# Minibinder mutations against a Prevotellaceae pseudouridylate synthase

The target is pseudouridylate synthase from Prevotellaceae, possibly a single domain of it.

Target sequence: MIDLNDIDIHELLPQQEPFVMVDKLTHFDEKKTCTRFTVRQDNLFVEAGRLDACALAENIAQTCAARLGYVNKYILKRAIQVGFIGAIRGMRVFDTPKVGDVLDTSIEVVEQIMDLTLVNAIVKMGEKTLATAEMKIALAEEVMQ

Starting binder sequence: NEELLRRYLGYEQAKERVKRALRIILDIDEYEEVDEEVDALFEEIDEEDEEIQYELVLYAYREAVSAVLNDEDISIEEMMEEARNKLAKLKQ

Structure prediction before any mutation:
């Protein structure tokens, strides 16, 4: 078993700062992946002390990318694919966070059909739900390094 | 040379972020067409203009997420025309 505390999230993602929207992988199992992110003042999507609602979509997408990176690196033991492709469906935003808030995001695999994976996503701040969405994850173009 | 490398990495990442933002509202068979349009759009952006790059990323995410939240149906042509108009304003 891999100790998630030992994983640098940047090793799982193709993005680099300032575009990184997840700080830590907090849970992984066969269907579920969770991440944590602290909203910082210098974040691209922060304006007037608040994170733009659109950034919640990116936070969800990067949680999906972190799952793919984990599977490739630790389960399949192959090169991390560059690029993550995902359409969002049924997104709802209930509130937006402020600088200093901590987001806990979870995705759960609902269905896998050929090269598509469907997930349900929830972004929370404590017990408060900030957003929900359904996301389609497609295989990214393979880039070997 | 570290500053130049940092700017190059930012430019390519900004372009990739715009592509990903637009994919929020696309079917998978539309990805290649839109990617080519975004490539063409970014050829008009100086690699040194980080503020323009980041503003386009923010714009693309706001528009794509707004379309999802409001159940808006927007064509690729309309989406790219609006992005070019936004770029023109940012260059002013």
């Amino acid at each position: 078993m891999i100790d998630l505390n030992d994983i640098d999230i940047h090793e799982l993602l193709p993005q680099q700062e300032p575009f990184v929207m997840v700080d830590k992988l907090t849970h992984f199992d066969e269907k579920k992946t969770c991440t944590r992110f602290t909203v910082r003042q210098d974040n691209l999507f922060v304006e007037a002390g608040r994170l733009d609602a659109c950034a919640l979509a990116e936070n969800i997408a990067q949680t999906c990318a972190a799952r793919l990176g984990y599977v490739n690196k630790y389960i399949l033991k192959r090169a991390i694919q560059v690029g993550f492709i995902g359409a969002i469906r049924g997104m709802r935003v209930f509130d937006t966070p402020k600088v200093g808030d901590v987001l806990d995001t979870s995705i759960e695999v609902v269905e896998q059909i050929m090269d598509l994976t469907l997930v349900n996503a929830i972004v929370k701040m404590g017990e408060k739900t900030l957003a929900t969405a359904e996301m389609k994850i497609a295989l990214a173009e393979e880039v070997m390094q | 040379n570290e500053e130049l490398l940092r700017r190059y990495l930012g430019y390519e990442q900004a372009k990739e972020r715009v592509k990903r933002a637009l994919r929020i509202i696309l079917d998978i068979d539309e990805y290649e067409e839109v990617d080519e349009e975004v490539d063409a759009l970014f050829e008009e952006i100086d690699e040194e203009d980080e503020e323009i790059q980041y503003e386009l990323v923010l714009y693309a995410y706001r528009e794509a997420v707004s379309a999802v939240l409001n159940d808006e149906d927007i064509s690729i042509e309309e989406m790219m025309e609006e992005a070019r108009n936004k770029l023109a304003k940012l260059k002013q």

All structures and changes in binding described here are predictions, and none has been measured.

## G10A

G10A, in the binder's first helix, ranks better than the starting design and gives the new parent sequence. The glycine only grazes target F19, and the alanine has no consistent target contact, so the interface does not explain the gain. Alanine favors a helix more than glycine does and may steady the fold.

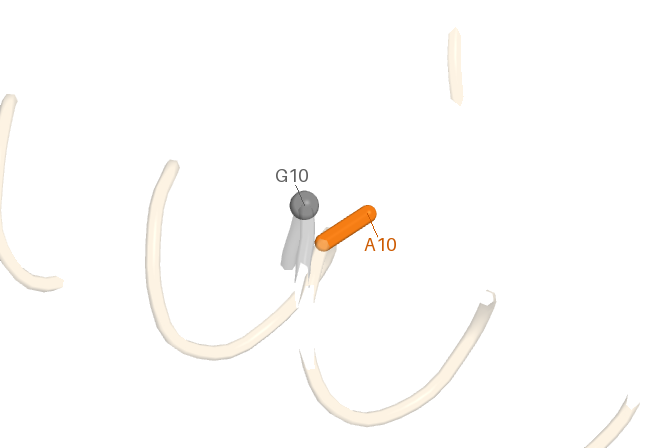
Close-up of G10A, with the old side chain gray and the new one orange; target residues, blue in these close-ups, are too distant to be drawn here. In every panel, a dashed line is a polar contact in that particular model; the text goes by what most predictions agree on, which may be fewer bonds.

## L58S

L58S, in helix 3, is computed to be strongly unfavorable and is dropped. The leucine rests against target F45, whereas the serine variant cannot be placed on the target with confidence. A small polar side chain probably cannot replace the hydrophobic cover that leucine gives this ring.

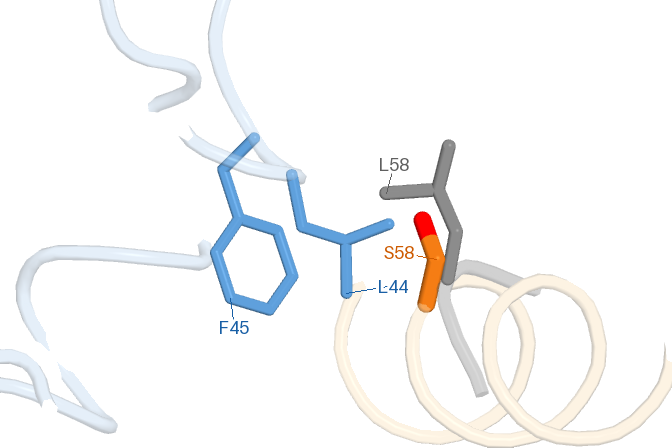
The binder's L58S mutation beside target L44 and F45.

## R20E

The helix 1 charge reversal R20E is superior by the score and is kept. Arginine lightly brushes target Q15, E58, A61 and F84, and glutamate is similarly loose against target G83, F84 and I85. The gain may come from further along the helix: binder Q13 adds a hydrogen bond to the backbone of target P14 and contact with target Q15, while binder A14 settles onto target F19.

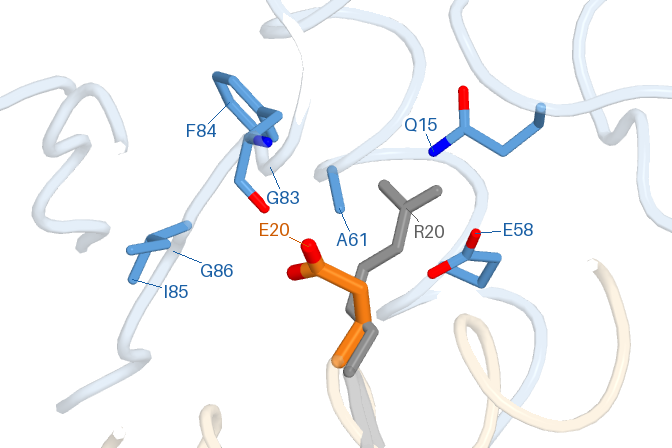
R20E with target Q15, E58, A61 and G83 through G86.

## R17K and Y54S

Together, R17K in helix 1 and Y54S in helix 3 rank far worse, so neither is retained. Lysine preserves arginine's salt bridge to target E58 and contact with target F19, but loses target Q15. Tyrosine covers target P18, F19 and L44, of which serine only just reaches L44. The backbone hydrogen bond from binder I24 to target I88 also disappears. Uncovering the hydrophobic patch is a plausible cost, though the mutations are not tested separately.

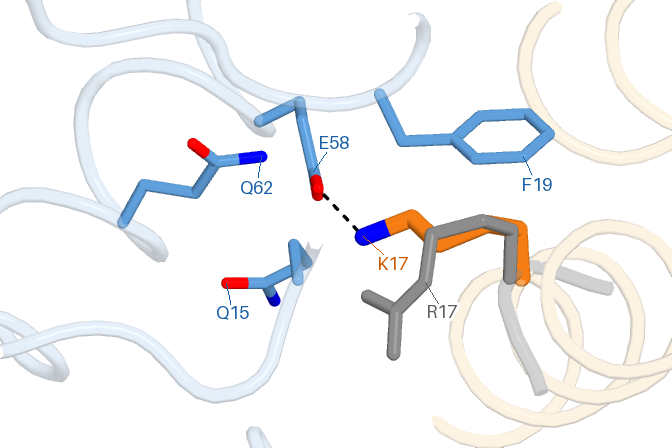
R17K near target Q15, F19, E58 and Q62.

## Y31S and R62M

The variant with Y31S in helix 2 and R62M in helix 3 is far inferior by the score. In the parent sequence, which stays in place, Y31 skims target I85 and A87, and R62 forms salt bridges with target E47 and D52. No reliable binding arrangement emerges for the variant. Methionine cannot pair with those acids, but losing the tyrosine may also contribute.

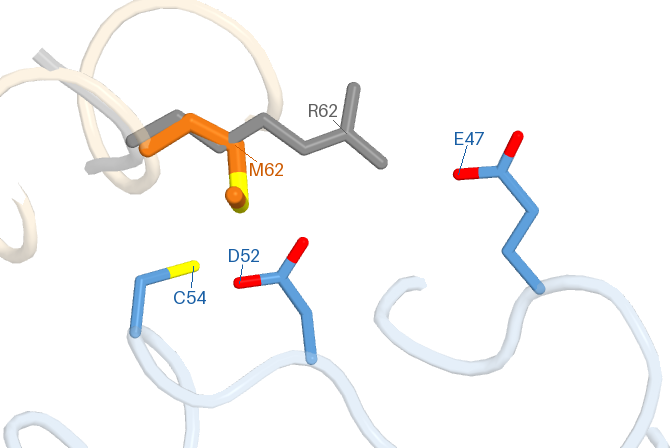
R62M overlaid on the parent sequence's pose, with target E47, D52 and C54.

## R17Y, R23S and I24V

Three helix 1 mutations, R17Y, R23S and I24V, are computed to be unfavorable as a set and are discarded. Tyrosine still lies against target Q15 and F19 but gives up the salt bridge to target E58, which now has binder E20 close by. That uncompensated negative charge may be part of the penalty.

Serine retains only target G86 from arginine's faint contacts with F84 through A87. Valine keeps the backbone hydrogen bond to target I88 while shifting its packing from I88 to G86. Binder Q13 also loses its bond to target P14.

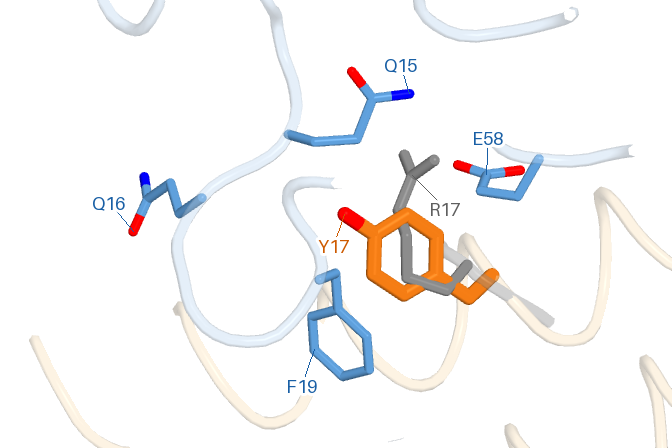
R17Y alongside target Q15, Q16, F19 and E58.

## Y61E

With Y61E in helix 3, the design ranks much worse, and the parent sequence stands. The tyrosine sits against target F45, C54 and E58 and hydrogen-bonds to E58; the variant has no dependable predicted placement. Glutamate probably both removes hydrophobic packing and sets a negative charge against the target's acid.

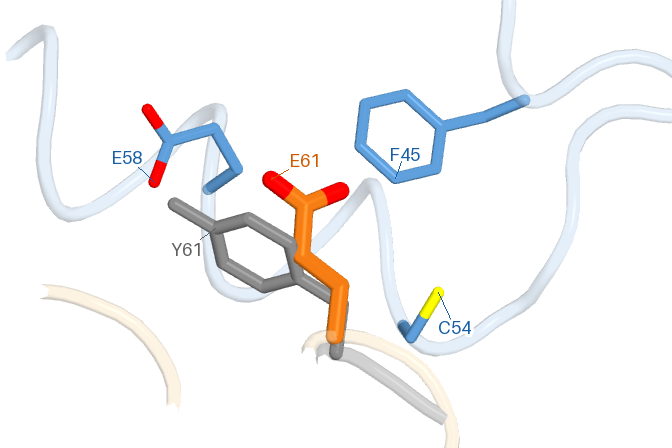
Y61E superimposed on the parent sequence's pose, with target F45, C54 and E58.

## R23L and R62K

Pairing R23L in helix 1 with R62K in helix 3 is computed to be favorable, and both carry forward. Leucine packs against target I85, where arginine made only glancing contact. Lysine keeps the salt bridge to target E47 and touches target D52 without bridging to it. Binder I28 gains contacts with target I85 and A138.

Added hydrophobic packing may outweigh the losses in helix 1, where binder Q13 gives up its bond to target P14, A14 its contact with target F19, and R17 its salt bridge to target E58. Neither mutation can be credited alone.

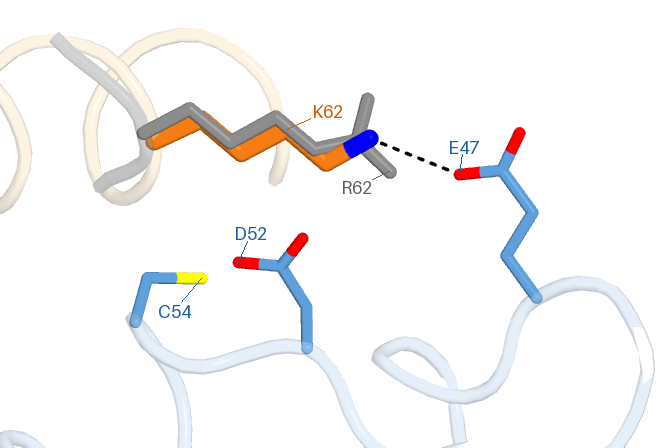
R62K next to target E47, D52 and C54.

## Q13M, L58K and V68F

Q13M in helix 1, with L58K and V68F in helix 3, ranks far worse and is not adopted. Methionine adds target Q15 to glutamine's contacts with Q16 and F19. Lysine reaches target L44 as well as F45, and phenylalanine spreads over target I88 through M91, where valine hardly makes contact. Binder R17 regains its salt bridge, while I28 leaves target I85. The broader contact may be poorly matched, for example in putting a charged lysine against hydrophobic residues.

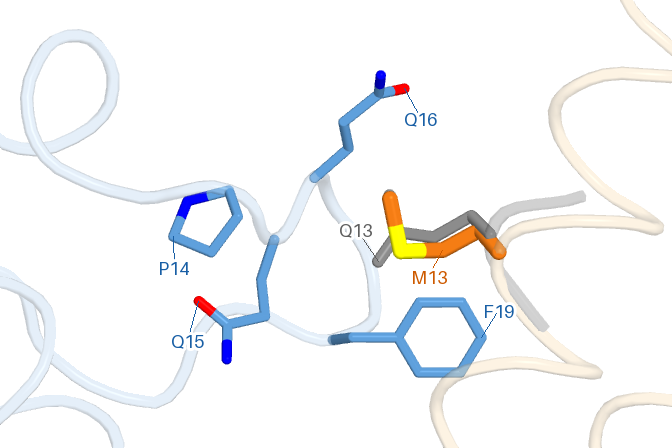
Q13M among target P14, Q15, Q16 and F19.

## L58F and V65Y

The helix 3 pair L58F and V65Y is markedly inferior by the score, leaving the parent sequence unchanged. Phenylalanine extends beyond target F45 to E47, D52 and C54, and tyrosine adds target I88 to valine's contacts with C54 and A57. Meanwhile binder I24 loses both its packing and its backbone hydrogen bond with target I88, and binder I28 loses target I85. One or both rings may prop the neighboring helices away from the target's strand.

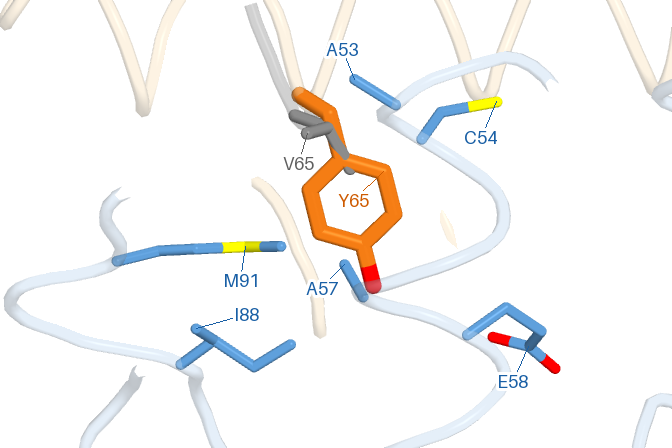
V65Y with target A53, C54, A57, E58, I88 and M91.

## E20W

E20W, in helix 1, ranks worse and is set aside. In the current parent sequence, glutamate hydrogen-bonds to target Q15 despite lying near the like charge of target E58. Tryptophan trades this for packing against target A61 and F84. With glutamate also outranking arginine, the position may prefer a smaller polar side chain to a bulky one.

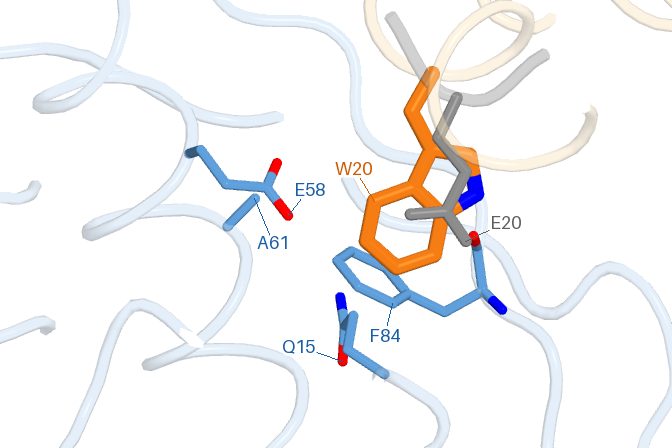
E20W beside target Q15, E58, A61 and F84.

## Q13F and I25M

Combining Q13F and I25M in helix 1 is computed to be highly unfavorable, and neither is kept. Phenylalanine retains glutamine's contacts with target Q16 and F19 and adds Q15. Position 25 has no stable target contact before or after. The contacts do not explain so large a drop; lost hydrogen-bonding capacity at 13 and altered packing within the binder at 25 are both possible.

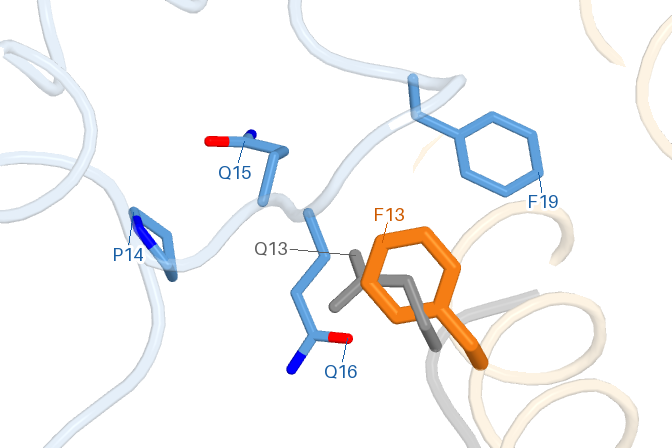
Q13F near target P14, Q15, Q16 and F19.

## L9I, I24W and L58V

The variant carrying L9I and I24W in helix 1 and L58V in helix 3 ranks better and becomes the parent sequence. Tryptophan preserves isoleucine's packing and backbone hydrogen bond with target I88 while reaching target A57 and E58. Valine touches target L44 in addition to F45, keeping that contact hydrophobic.

Position 9 goes from no lasting contact to grazing target Q16, and binder Q13 recovers its bond to the backbone of target P14. Fuller packing around the tryptophan is a reasonable explanation, although its share is not isolated.

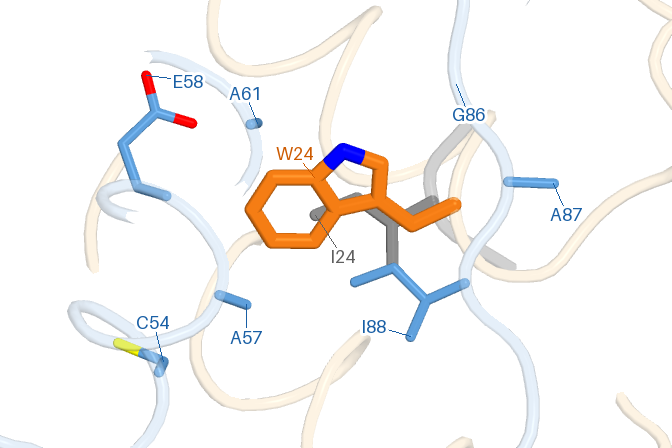
I24W surrounded by target C54, A57, E58, A61 and G86 through I88.

## Q13I

On its own, Q13I in helix 1 is inferior by the score, so glutamine stays. It hydrogen-bonds to the backbone of target P14 and Q16 and lies against Q15, Q16 and F19. Isoleucine keeps only the packing with Q16 and F19. Binder W24 gains target A61 and M135, but binder R17 and L23 lose target Q15 and I85, respectively. The likeliest cost is the hydrogen bonding, which a hydrocarbon side chain cannot supply.

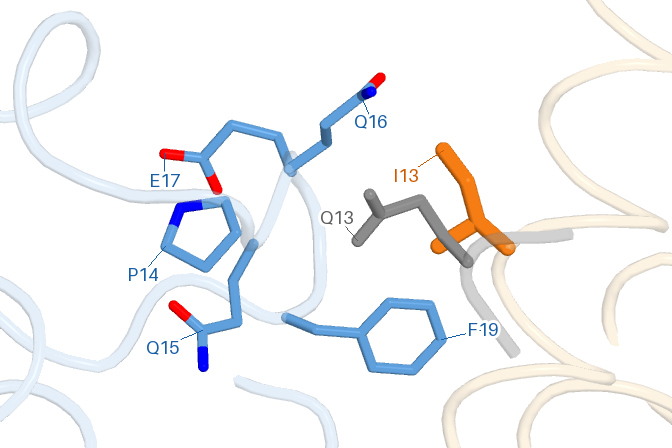
Q13I with target P14 through E17 and F19.

## Y61M

Y61M, in helix 3, is computed to be favorable and joins the parent sequence. Methionine maintains tyrosine's packing against target F45, C54 and E58 without the hydrogen bond to E58. Nearby, binder K62 gains target C54 and binder V65 gains target M91. Taken with Y61E, this suggests that the site needs hydrophobic bulk more than a hydroxyl, and that a flexible side chain may let the helix seat more closely.

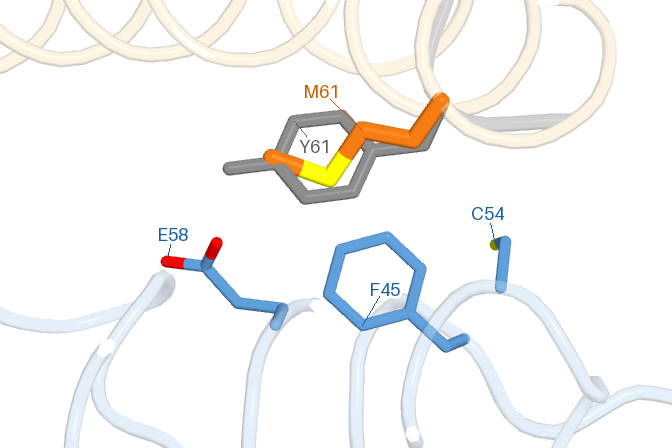
Y61M next to target F45, C54 and E58.

## Q13I in the M61 background

Repeated on the parent sequence containing M61, Q13I again ranks worse and is dropped. The hydrogen bonds to the backbone of target P14 and Q16 vanish along with the Q15 contact, and binder V65 loses target M91. The same result in two backgrounds strengthens the inference that the glutamine amide matters.

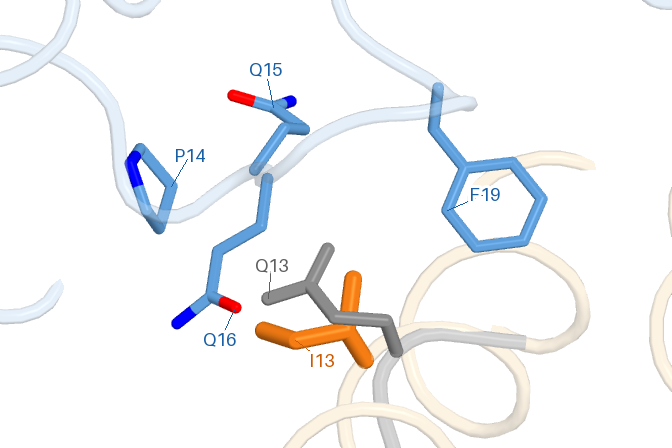
Q13I alongside target P14, Q15, Q16 and F19.

## E82K

E82K, in helix 4, ranks about level with the parent sequence and is not carried forward. Neither glutamate nor lysine makes a persistent contact with the target, which fits a charge reversal having little predicted effect on binding.

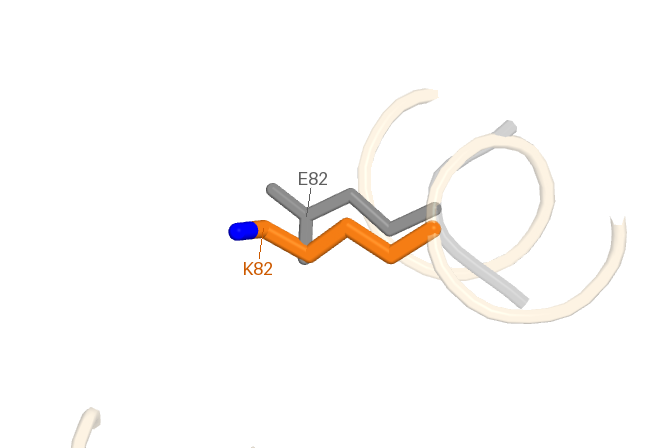
E82K, with no target residue near enough to be drawn.

## Q13I, A64L and E82K

The combination of Q13I in helix 1, A64L in helix 3 and E82K in helix 4 is computed to be unfavorable, and the parent sequence is retained. Positions 64 and 82 have no consistent target contact in either form, while isoleucine again forfeits the bonds to target P14 and Q16. Binder R17 loses target Q15, and binder W24 exchanges target E58 for A61 and M135. The single-mutation variants point to Q13I as the probable cause, with the effect of A64L unresolved.

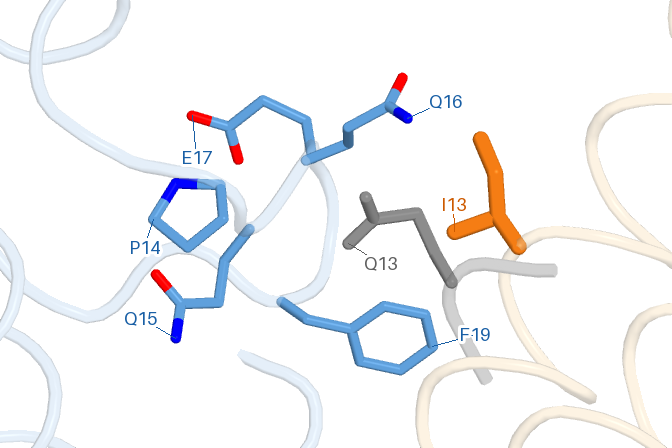
Q13I beside target P14 through E17 and F19.

## The resulting design

The best design overall carries G10A, R20E, R23L, R62K, L9I, I24W, L58V and Y61M. It ranks far better than the starting design, and its interface is predicted with confidence.

Final binder sequence: NEELLRRYIAYEQAKERVKEALLWILDIDEYEEVDEEVDALFEEIDEEDEEIQYELVVYAMKEAVSAVLNDEDISIEEMMEEARNKLAKLKQ

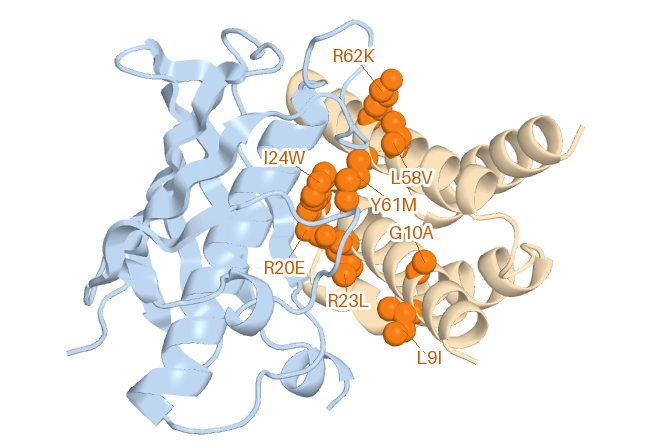
The whole final complex, with the target pale blue, the binder pale orange and the side chains that differ from the start as orange spheres.

## What the predictions favor against this target

Binder helices 1 and 3 carry most of the modelled interface. On helix 1, the predictions favor glutamine at 13, where it can hydrogen-bond to the backbone of target P14 and Q16; every variant with a hydrophobic replacement ranks worse. R17 covers target Q15 and F19 and pairs with target E58, though it is never mutated alone. At 20, glutamate outranks arginine and tryptophan despite the nearby target acid.

Further along, the favored design is hydrophobic. Binder L23 meets target I85, and W24 spans target A57, E58 and I88 while keeping a backbone hydrogen bond to I88. Both arrive with other mutations, so their individual value is uncertain. In helix 2, I28 and Y31 extend the contact to target A138, V143 and M144.

On helix 3, binder Y54, V57 and V58 cover the patch formed by target P18, F19, L44 and F45. The predictions favor a medium aliphatic residue at 58, methionine over tyrosine at 61, and apparently a positive charge at 62 facing target E47. Binder V65, V68 and L69 continue the hydrophobic face across target C54, I88 and M91 through V93.

The clearest things to avoid are serine at binder position 58, glutamate at 61 and isoleucine at 13, each unfavorable alone. Combinations that shrink Y54, put a charge at 58 or add aromatic bulk at 58, 65 or 68 also rank far worse. Extra contact is not enough in these predictions: it appears to help when it matches the local chemistry and leaves the binder's hydrogen bond to the target's I88 backbone intact.